# Mutating a minibinder against an ACT domain-containing protein from Bacteroidota

Target sequence: MIKILGIKIIDRIKEAGLTQGVLSKHASVITTRMGFHEVTDEVCSREAYIIIHLNGDPSEYERLEKDLEVLGGIEIREMVFNSENEPQNNLPGSGNVEILGLLVERAPEVVISVQKIFTSYGCNIRTRLGVNEVFFGQPAGMIILELKGDIKQRLLLERDLKSLQKVHVRTMVF

Starting binder: MKVWVEINLGNGNVESRELELTPDSPDDPDDPDTVYVRVVAYDPDDPTKPIRVVDVYVDKRVL

The two are predicted to dock like this:
């Protein structure tokens, strides 16, 4: 099982320290943390997003989530990869930021197909992050896409990715 | 560990990096068991103005 938490920090100037404190307390179950935010001339551009790969004792995941939930000024979403048949169970908010999580089983034809889709929808991808992963004992890639642009195009991107075998797609909306 | 970062800056401008995180990479100041890399993308019209930051932190146990 692979579990990913998505955290939106509404004001990173005020809340990043408290959020980091909780993440440090639970560092034993966090293997990868990916963060992104805008930088502007105005100090007031304060939103930040953190994507956290959890790997450890599942009871500690519950404690981490509980500690995060008591913090003000953040929103939490999750993605869970248990098998290729697991239902997507996130409920997207009505916000402006959509994040896809892809677990891509490593086979040459799959990697090529995924890359072609990324090229075709390049204008809908603001940020792409990729790291190595293991899924049921086999090599895989974990890819995080921060999406942008027209909602119809983003839905087509998601549809095309979901049509591929050996590609597991999950969504978070903030 | 290899990390791929691609940031679309608009108008055909893309910052793309392939980075290697190893146990010798910079430590997270708040957690010496974690290493990190930071990618800063700058305004294509003004290379002195950062406009986007992407960070990746990895626990040394997976390296």
């Amino acid at each position: 099982m692979i579990k990913i938490l998505g955290i939106k920090i509404i004001d990173r100037i005020k809340e990043a320290g408290l959020t980091q404190g909780v993440l440090s307390k639970h560092a034993s179950v966090i293997t990868t943390r990916m963060g992104f935010h805008e930088v502007t001339d105005e100090v007031c551009s304060r939103e930040a997003y953190i994507i956290i790969h959890l790997n450890g004792d599942p009871s500690e995941y519950e404690r981490l989530e509980k500690d995060l939930e008591v913090l003000g000024g953040i929103e939490i979403r999750e993605m869970v990869f248990n098998s290729e048949n697991e239902p997507q169970n996130n409920l997207p908010g009505s916000g402006n930021v959509e994040i896809l999580g892809l677990l891509v089983e490593r086979a040459p034809e799959v990697v090529i197909s995924v890359q072609k889709i990324f090229t075709s929808y390049g204008c809908n991808i603001r940020t792409r992050l990729g790291v190595n992963e293991v899924f049921f004992g086999q090599p895989a890639g974990m890819i995080i896409l921060e999406l942008k642009g027209d909602i119809k195009q983003r839905l087509l991107l998601e549809r095309d990715l979901k049509s591929l075998q050996k590609v597991h797609v999950r969504t978070m909306v903030f | 560990m290899k990390v791929w970062v691609e940031i679309n800056l608009g108008n055909g401008n893309v910052e793309s990096r392939e980075l290697e995180l190893t146990p010798d990479s910079p430590d997270d100041p708040d957690d010496p068991d974690t290493v990190y890399v930071r990618v800063v993308a700058y305004d294509p019209d003004d290379p002195t103005k950062p406009i986007r930051v992407v960070d990746v932190y990895v626990d040394k146990r997976v390296l």

Nothing was measured in a lab: every structure and outcome below is a computed prediction.

## Mutant 1: I7T

I7T was predicted to weaken binding sharply relative to the starting design, which remained the current lead. I7, in the binder's first strand, had only grazed target R126, yet with threonine the complex could not be modelled reliably. So slight a contact did not explain the loss.

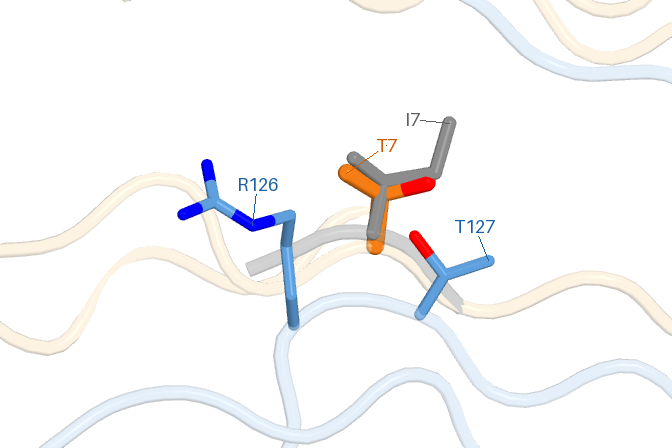
I7T beside target R126 and T127, with the old side chain gray, the new one orange and target residues blue. In every panel, a dashed line is a polar contact in that particular model; only those that persist from model to model count as bonds in the text.

## Mutant 2: I7L+R52K

With I7L+R52K, the modelled interface deteriorated badly, and no dependable binding mode emerged. R52, in the binder's fourth strand, had formed salt bridges with target E38 and E146, hydrogen-bonded to T127 and lain against R126. Lysine keeps the charge but has fewer hydrogen-bond donors, which may have mattered, though I7L could equally have been responsible.

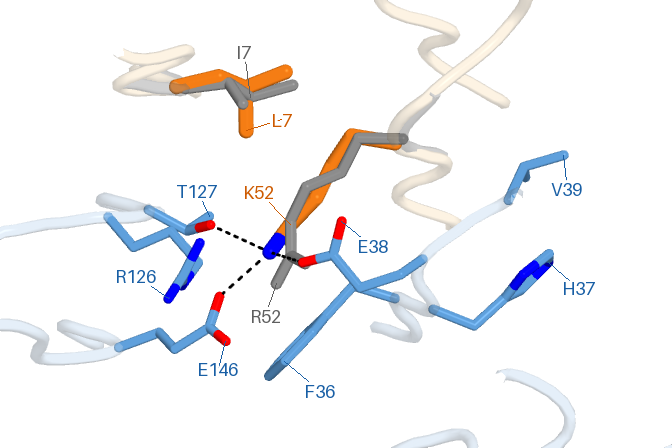
I7L+R52K, with target residues including E38, R126, T127 and E146.

## Mutant 3: V54T

The V54T mutant was predicted to bind far worse. V54, in the fourth strand, had rested against target L129, and its replacement left the binder's placement uncertain. Threonine has nearly the shape of valine but swaps a methyl for a hydroxyl, probably a poor match for a hydrophobic neighbour.

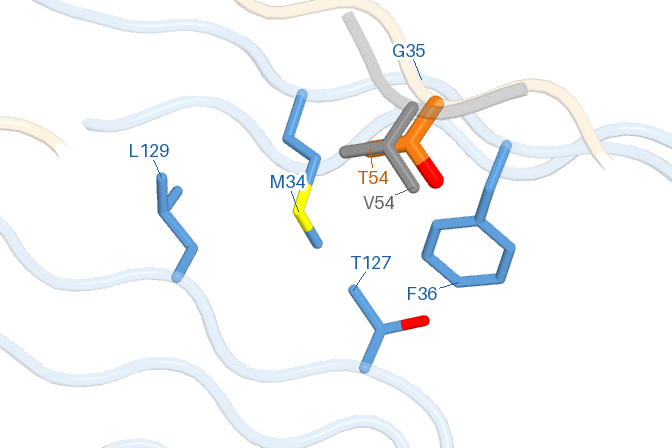
V54T among target M34, F36, T127 and L129.

## Mutant 4: Y57Q

Y57Q caused a steep drop in predicted binding. Y57, further along the same strand, had paired its backbone with target R33 and leaned against that residue. The mutant gave no reliable complex. Glutamine can make the same backbone bond, so the missing aromatic ring, a good surface for arginine, was a plausible cause.

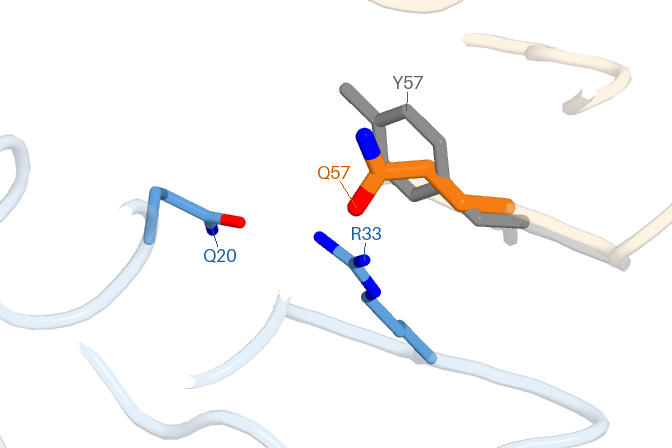
Y57Q near target Q20 and R33.

## Mutant 5: V62P

The modelled interface deteriorated severely with V62P. V62, in the binder's C-terminal tail, had contacted target T31, whereas the proline version could not be placed with confidence. Proline restricts the backbone and may have bent the tail away from that contact.

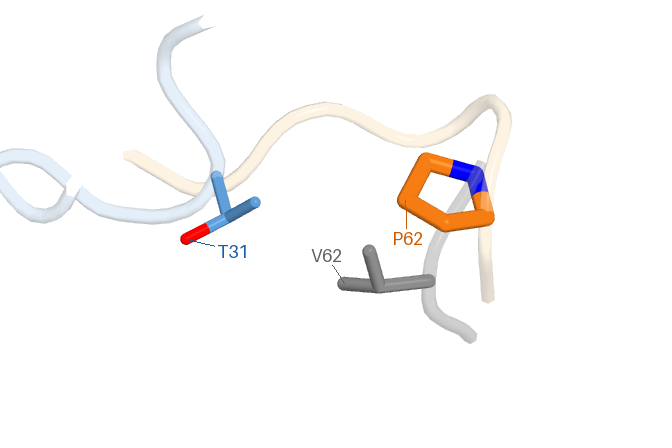
V62P next to target T31.

## Mutant 6: V5I

V5I was predicted to strengthen binding and became the current lead. Both valine and isoleucine at this first-strand position sat against target L129. The extra carbon may have filled the space better while keeping the β-branching that suits a strand. Nearby, binder K2 gained a backbone hydrogen bond to target N132, and binder V3 lost its packing against target V131.

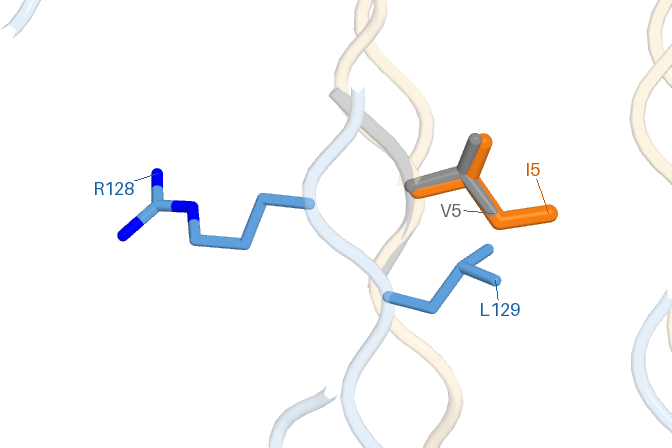
V5I beside target R128 and L129.

## Mutant 7: W4Y

W4Y left predicted binding essentially unchanged and was not carried forward. W4, in the first strand, had covered target G130 and V131. Tyrosine kept the backbone bond to G130 but instead lay against target R128 and hydrogen-bonded to it. Binder V3 regained target V131, while binder M1, D28 and V54 lost contacts. The gains and losses apparently cancelled.

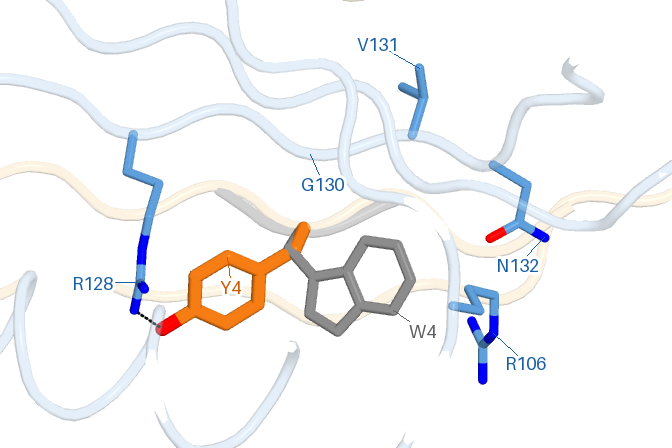
W4Y, with target residues including R128, G130 and V131.

## Mutant 8: E6W+D28Y

E6W+D28Y was predicted to bind much worse than the current lead and yielded no trustworthy complex. E6, in the first strand, had made a salt bridge and a backbone bond with target R128, and the binder loop residue D28 had a salt bridge with target R33. Replacing both acids with bulky aromatics removed that charge pairing, a likely cost that could not be assigned to either alone.

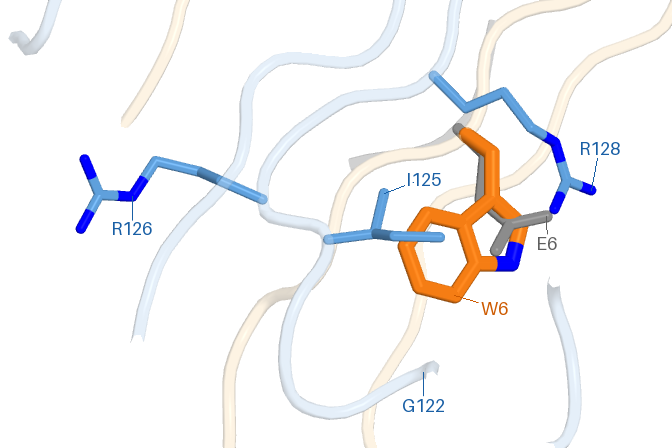
E6W near target G122, I125, R126 and R128.

## Mutant 9: V14Y

Predicted binding fell markedly with V14Y. V14, in the binder's second strand, had no consistent contact with the target, and tyrosine merely brushed target G122. Far along the chain, binder R61 lost its packing against target S28. These small changes did not account for the size of the drop.

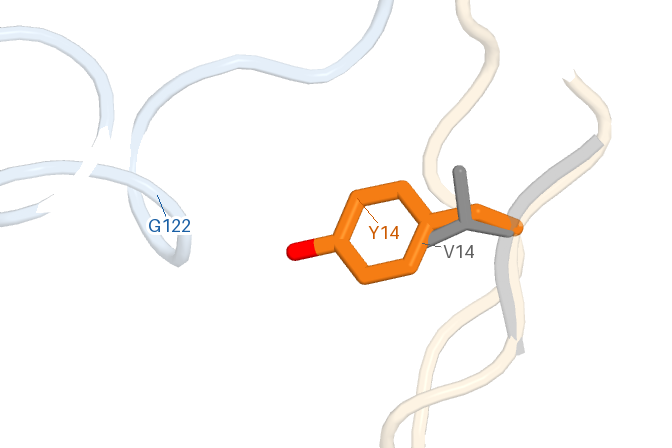
V14Y with target G122.

## Mutant 10: K2R+V3Y

K2R+V3Y made the modelled interface far worse, leaving no credible binding mode. At the start of the first strand, K2 had a backbone bond to target N132, and V3 lightly touched target G130 and V131. Arginine preserves the charge, so crowding by tyrosine was a possible cause, but the mutations were not tested separately.

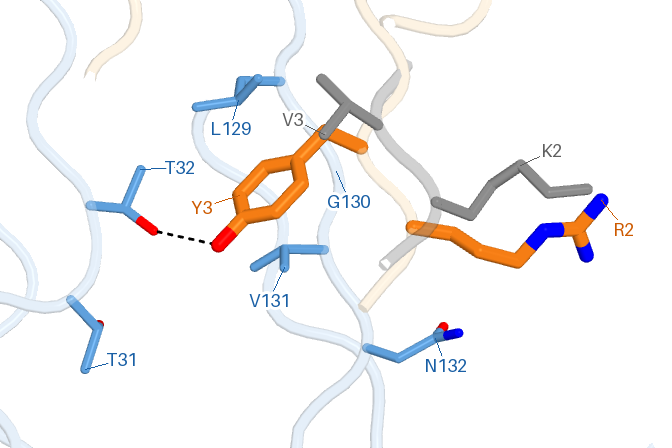
K2R+V3Y, with target residues including G130, V131 and N132.

## Mutant 11: M1D

M1D was predicted to weaken binding greatly. The binder's N-terminal methionine had rested on target V131, and with aspartate the complex became too uncertain to interpret. A short, charged side chain was probably a poor substitute against this nonpolar residue.

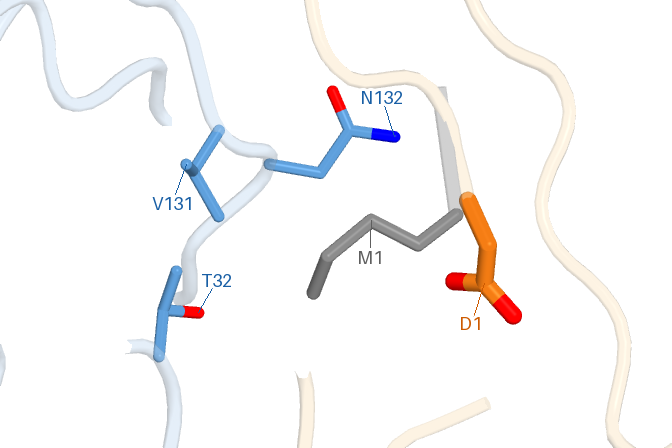
M1D near target T32, V131 and N132.

## Mutant 12: R61Y

The R61Y mutant fared far worse in predicted binding, with no dependable placement on the target. R61, in the binder's tail, had hydrogen-bonded to the backbone of target S28 and I30 and lain against S28, at the end of a helix. Arginine can donate to several backbone carbonyls at once, which tyrosine probably could not reproduce.

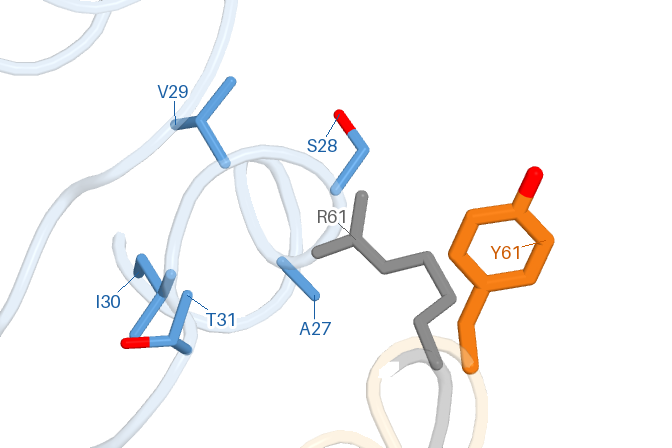
R61Y, with target residues including A27, S28 and I30.

## Mutant 13: I7T

Tried again, now alongside I5, I7T was predicted to bind worse than the current lead. This time a complex could be modelled, with T7 grazing target T127 as well as R126. Binder V3, N8 and R52 gained contacts, while binder M1, K2 and D28 lost theirs with target V131, N132 and R33, respectively. Both I7T results suggested that isoleucine helped indirectly, perhaps by supporting the binder's fold.

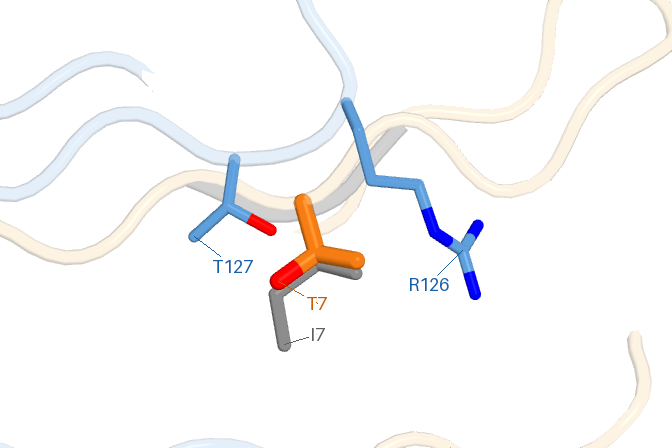
I7T beside target R126 and T127.

## Mutant 14: D59Q

With D59Q, the modelled interface deteriorated sharply. Glutamine, near the end of the fourth strand, kept both the backbone bond and the packing that aspartate had with target T31. The contacts therefore offered no explanation.

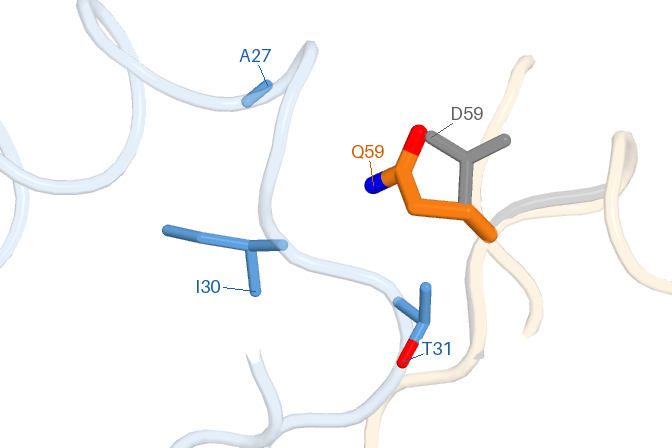
D59Q near target A27, I30 and T31.

## Mutant 15: V56I

V56I improved the modelled interface and joined V5I in the current lead. V56, in the fourth strand, had contacted target M34, and isoleucine also reached target L129 and V131. The larger side chain seemed to fill a hydrophobic patch spanning two target strands. Binder V3 and V54 gained packing against target V131 and T127, respectively, although binder K2 lost its bond to target N132.

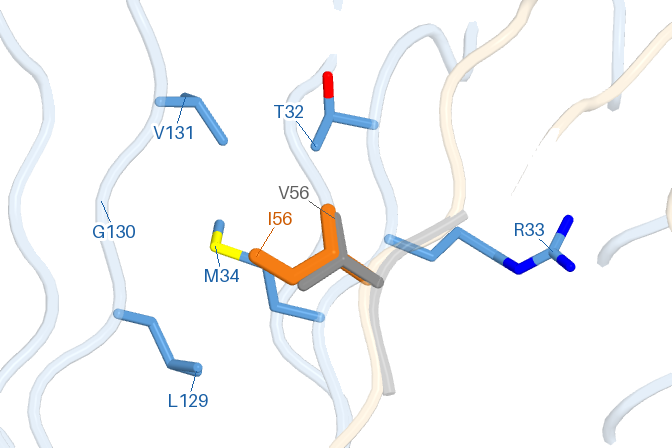
V56I, with target residues including M34, L129 and V131.

## Mutant 16: D55G

D55G was predicted to bind far worse. D55, in the fourth strand, had paired its backbone with target G35, lain against it and made a further hydrogen bond to its backbone. Glycine kept only the backbone pairing. Losing the side chain probably left G35 uncovered and made the binder strand too flexible.

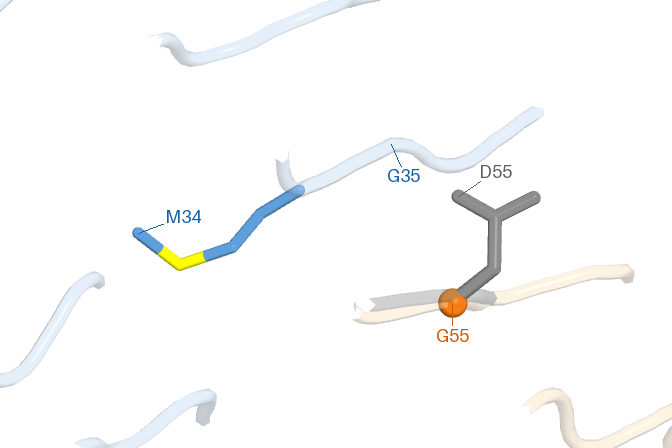
D55G beside target M34 and G35.

## Mutant 17: D55Y+D59P

D55Y+D59P was predicted to strengthen binding, and both mutations entered the current lead. Y55 gave up aspartate's extra hydrogen bond but kept the backbone pairing and lay across target M34 as well as G35, where the absence of a side chain leaves room for a ring. P59 still contacted target T31 but, having no amide hydrogen, lost the backbone bond. The salt bridge from binder D28 to target R33 also disappeared. Broader packing or a stiffer strand end may have outweighed these losses, but neither mutation could be credited alone.

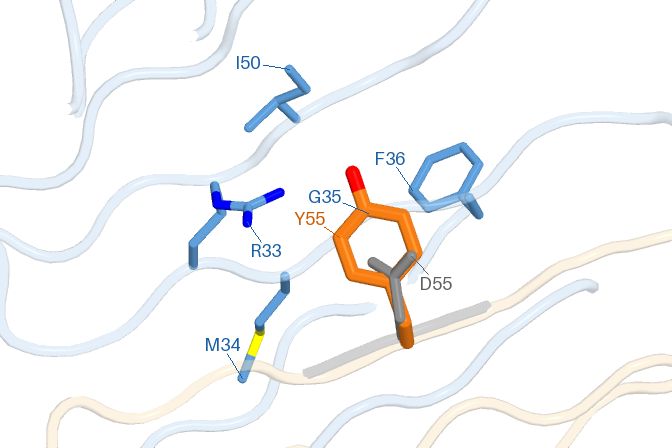
D55Y, with target residues including M34 and G35.

## Mutant 18: R52E

Reversing a charge with R52E weakened predicted binding, so arginine stayed. R52 had bridged target E38 and E146 while lying near the like-charged R126. Glutamate formed a salt bridge with target R126 instead, but lost the original bridges and sat close to E146. The acidic residues appeared to matter more at this mixed-charge site.

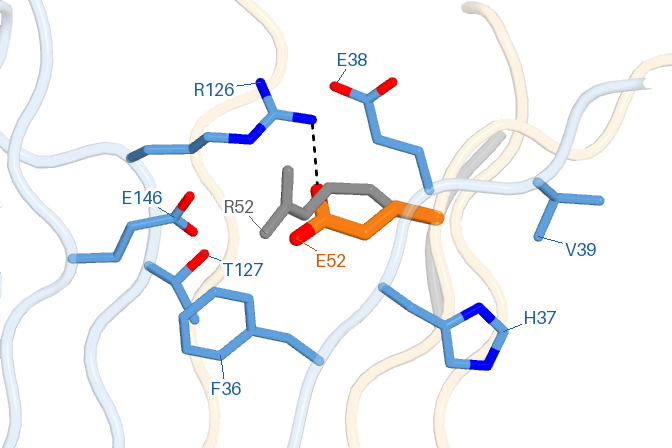
R52E, with target residues including E38, R126 and E146.

## Mutant 19: K2W+P50L

K2W+P50L brought a large fall in predicted binding and was dropped. W2 kept the backbone bond to target N132 that K2 made in the current lead. L50, in the loop before the fourth strand, contacted target V39 as proline had. The contacts did not explain the fall or show which mutation caused it.

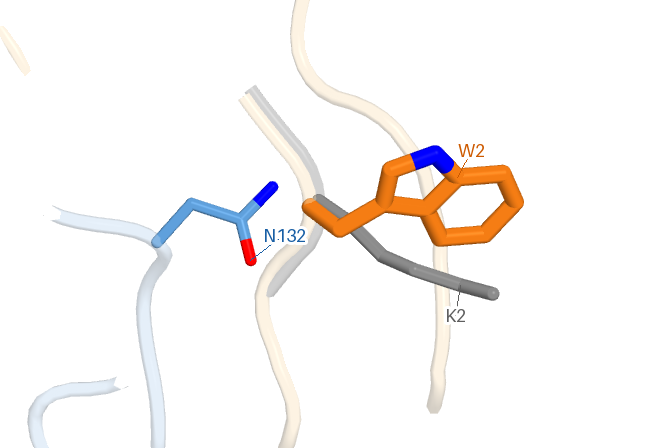
K2W beside target N132.

## The final design and what the target wants

The best design was mutant 17, which carried V5I+D55Y+V56I+D59P. It had a confidently modelled interface and was predicted to bind far better than the starting design.

Final binder: MKVWIEINLGNGNVESRELELTPDSPDDPDDPDTVYVRVVAYDPDDPTKPIRVVYIYVPKRVL

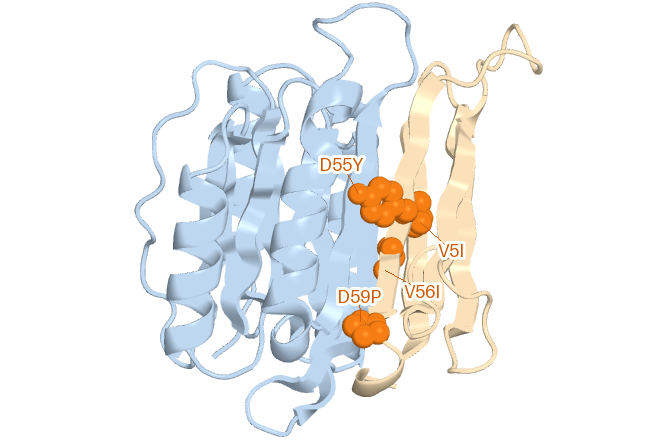
The whole final complex, with the target pale blue, the binder pale orange and side chains that differ from the start as orange spheres.

The predictions favored a binder that paired with two target strands. Binder K2, W4, E6 and N8 made backbone bonds to target N132, G130, R128 and R126, respectively, while binder I51, V53, Y55 and Y57 did the same with target V39, H37, G35 and R33.

Between those strands, the predictions favored hydrophobic side chains against target M34, L129 and V131: isoleucine at binder positions 5 and 56, valine at 54 and methionine at 1. Aromatics suited binder position 4, where tryptophan and tyrosine did about equally well, and position 57, against target R33. Y55 and P59 were favored as a pair.

Among the polar contacts, the best models kept binder R52 by target E38 and E146, binder R61 at the backbone of target A27, S28 and I30, and binder E6 by target R128, although E6 was never changed alone.

The predictions argued against threonine at binder positions 7 and 54, acids at 1 and 52, glycine at 55, glutamine at 57 and 59, tyrosine at 14 and 61, and proline at 62. Added bulk was no general remedy, and the only single mutations predicted to help each added one carbon to a valine already resting on the target's hydrophobic patch.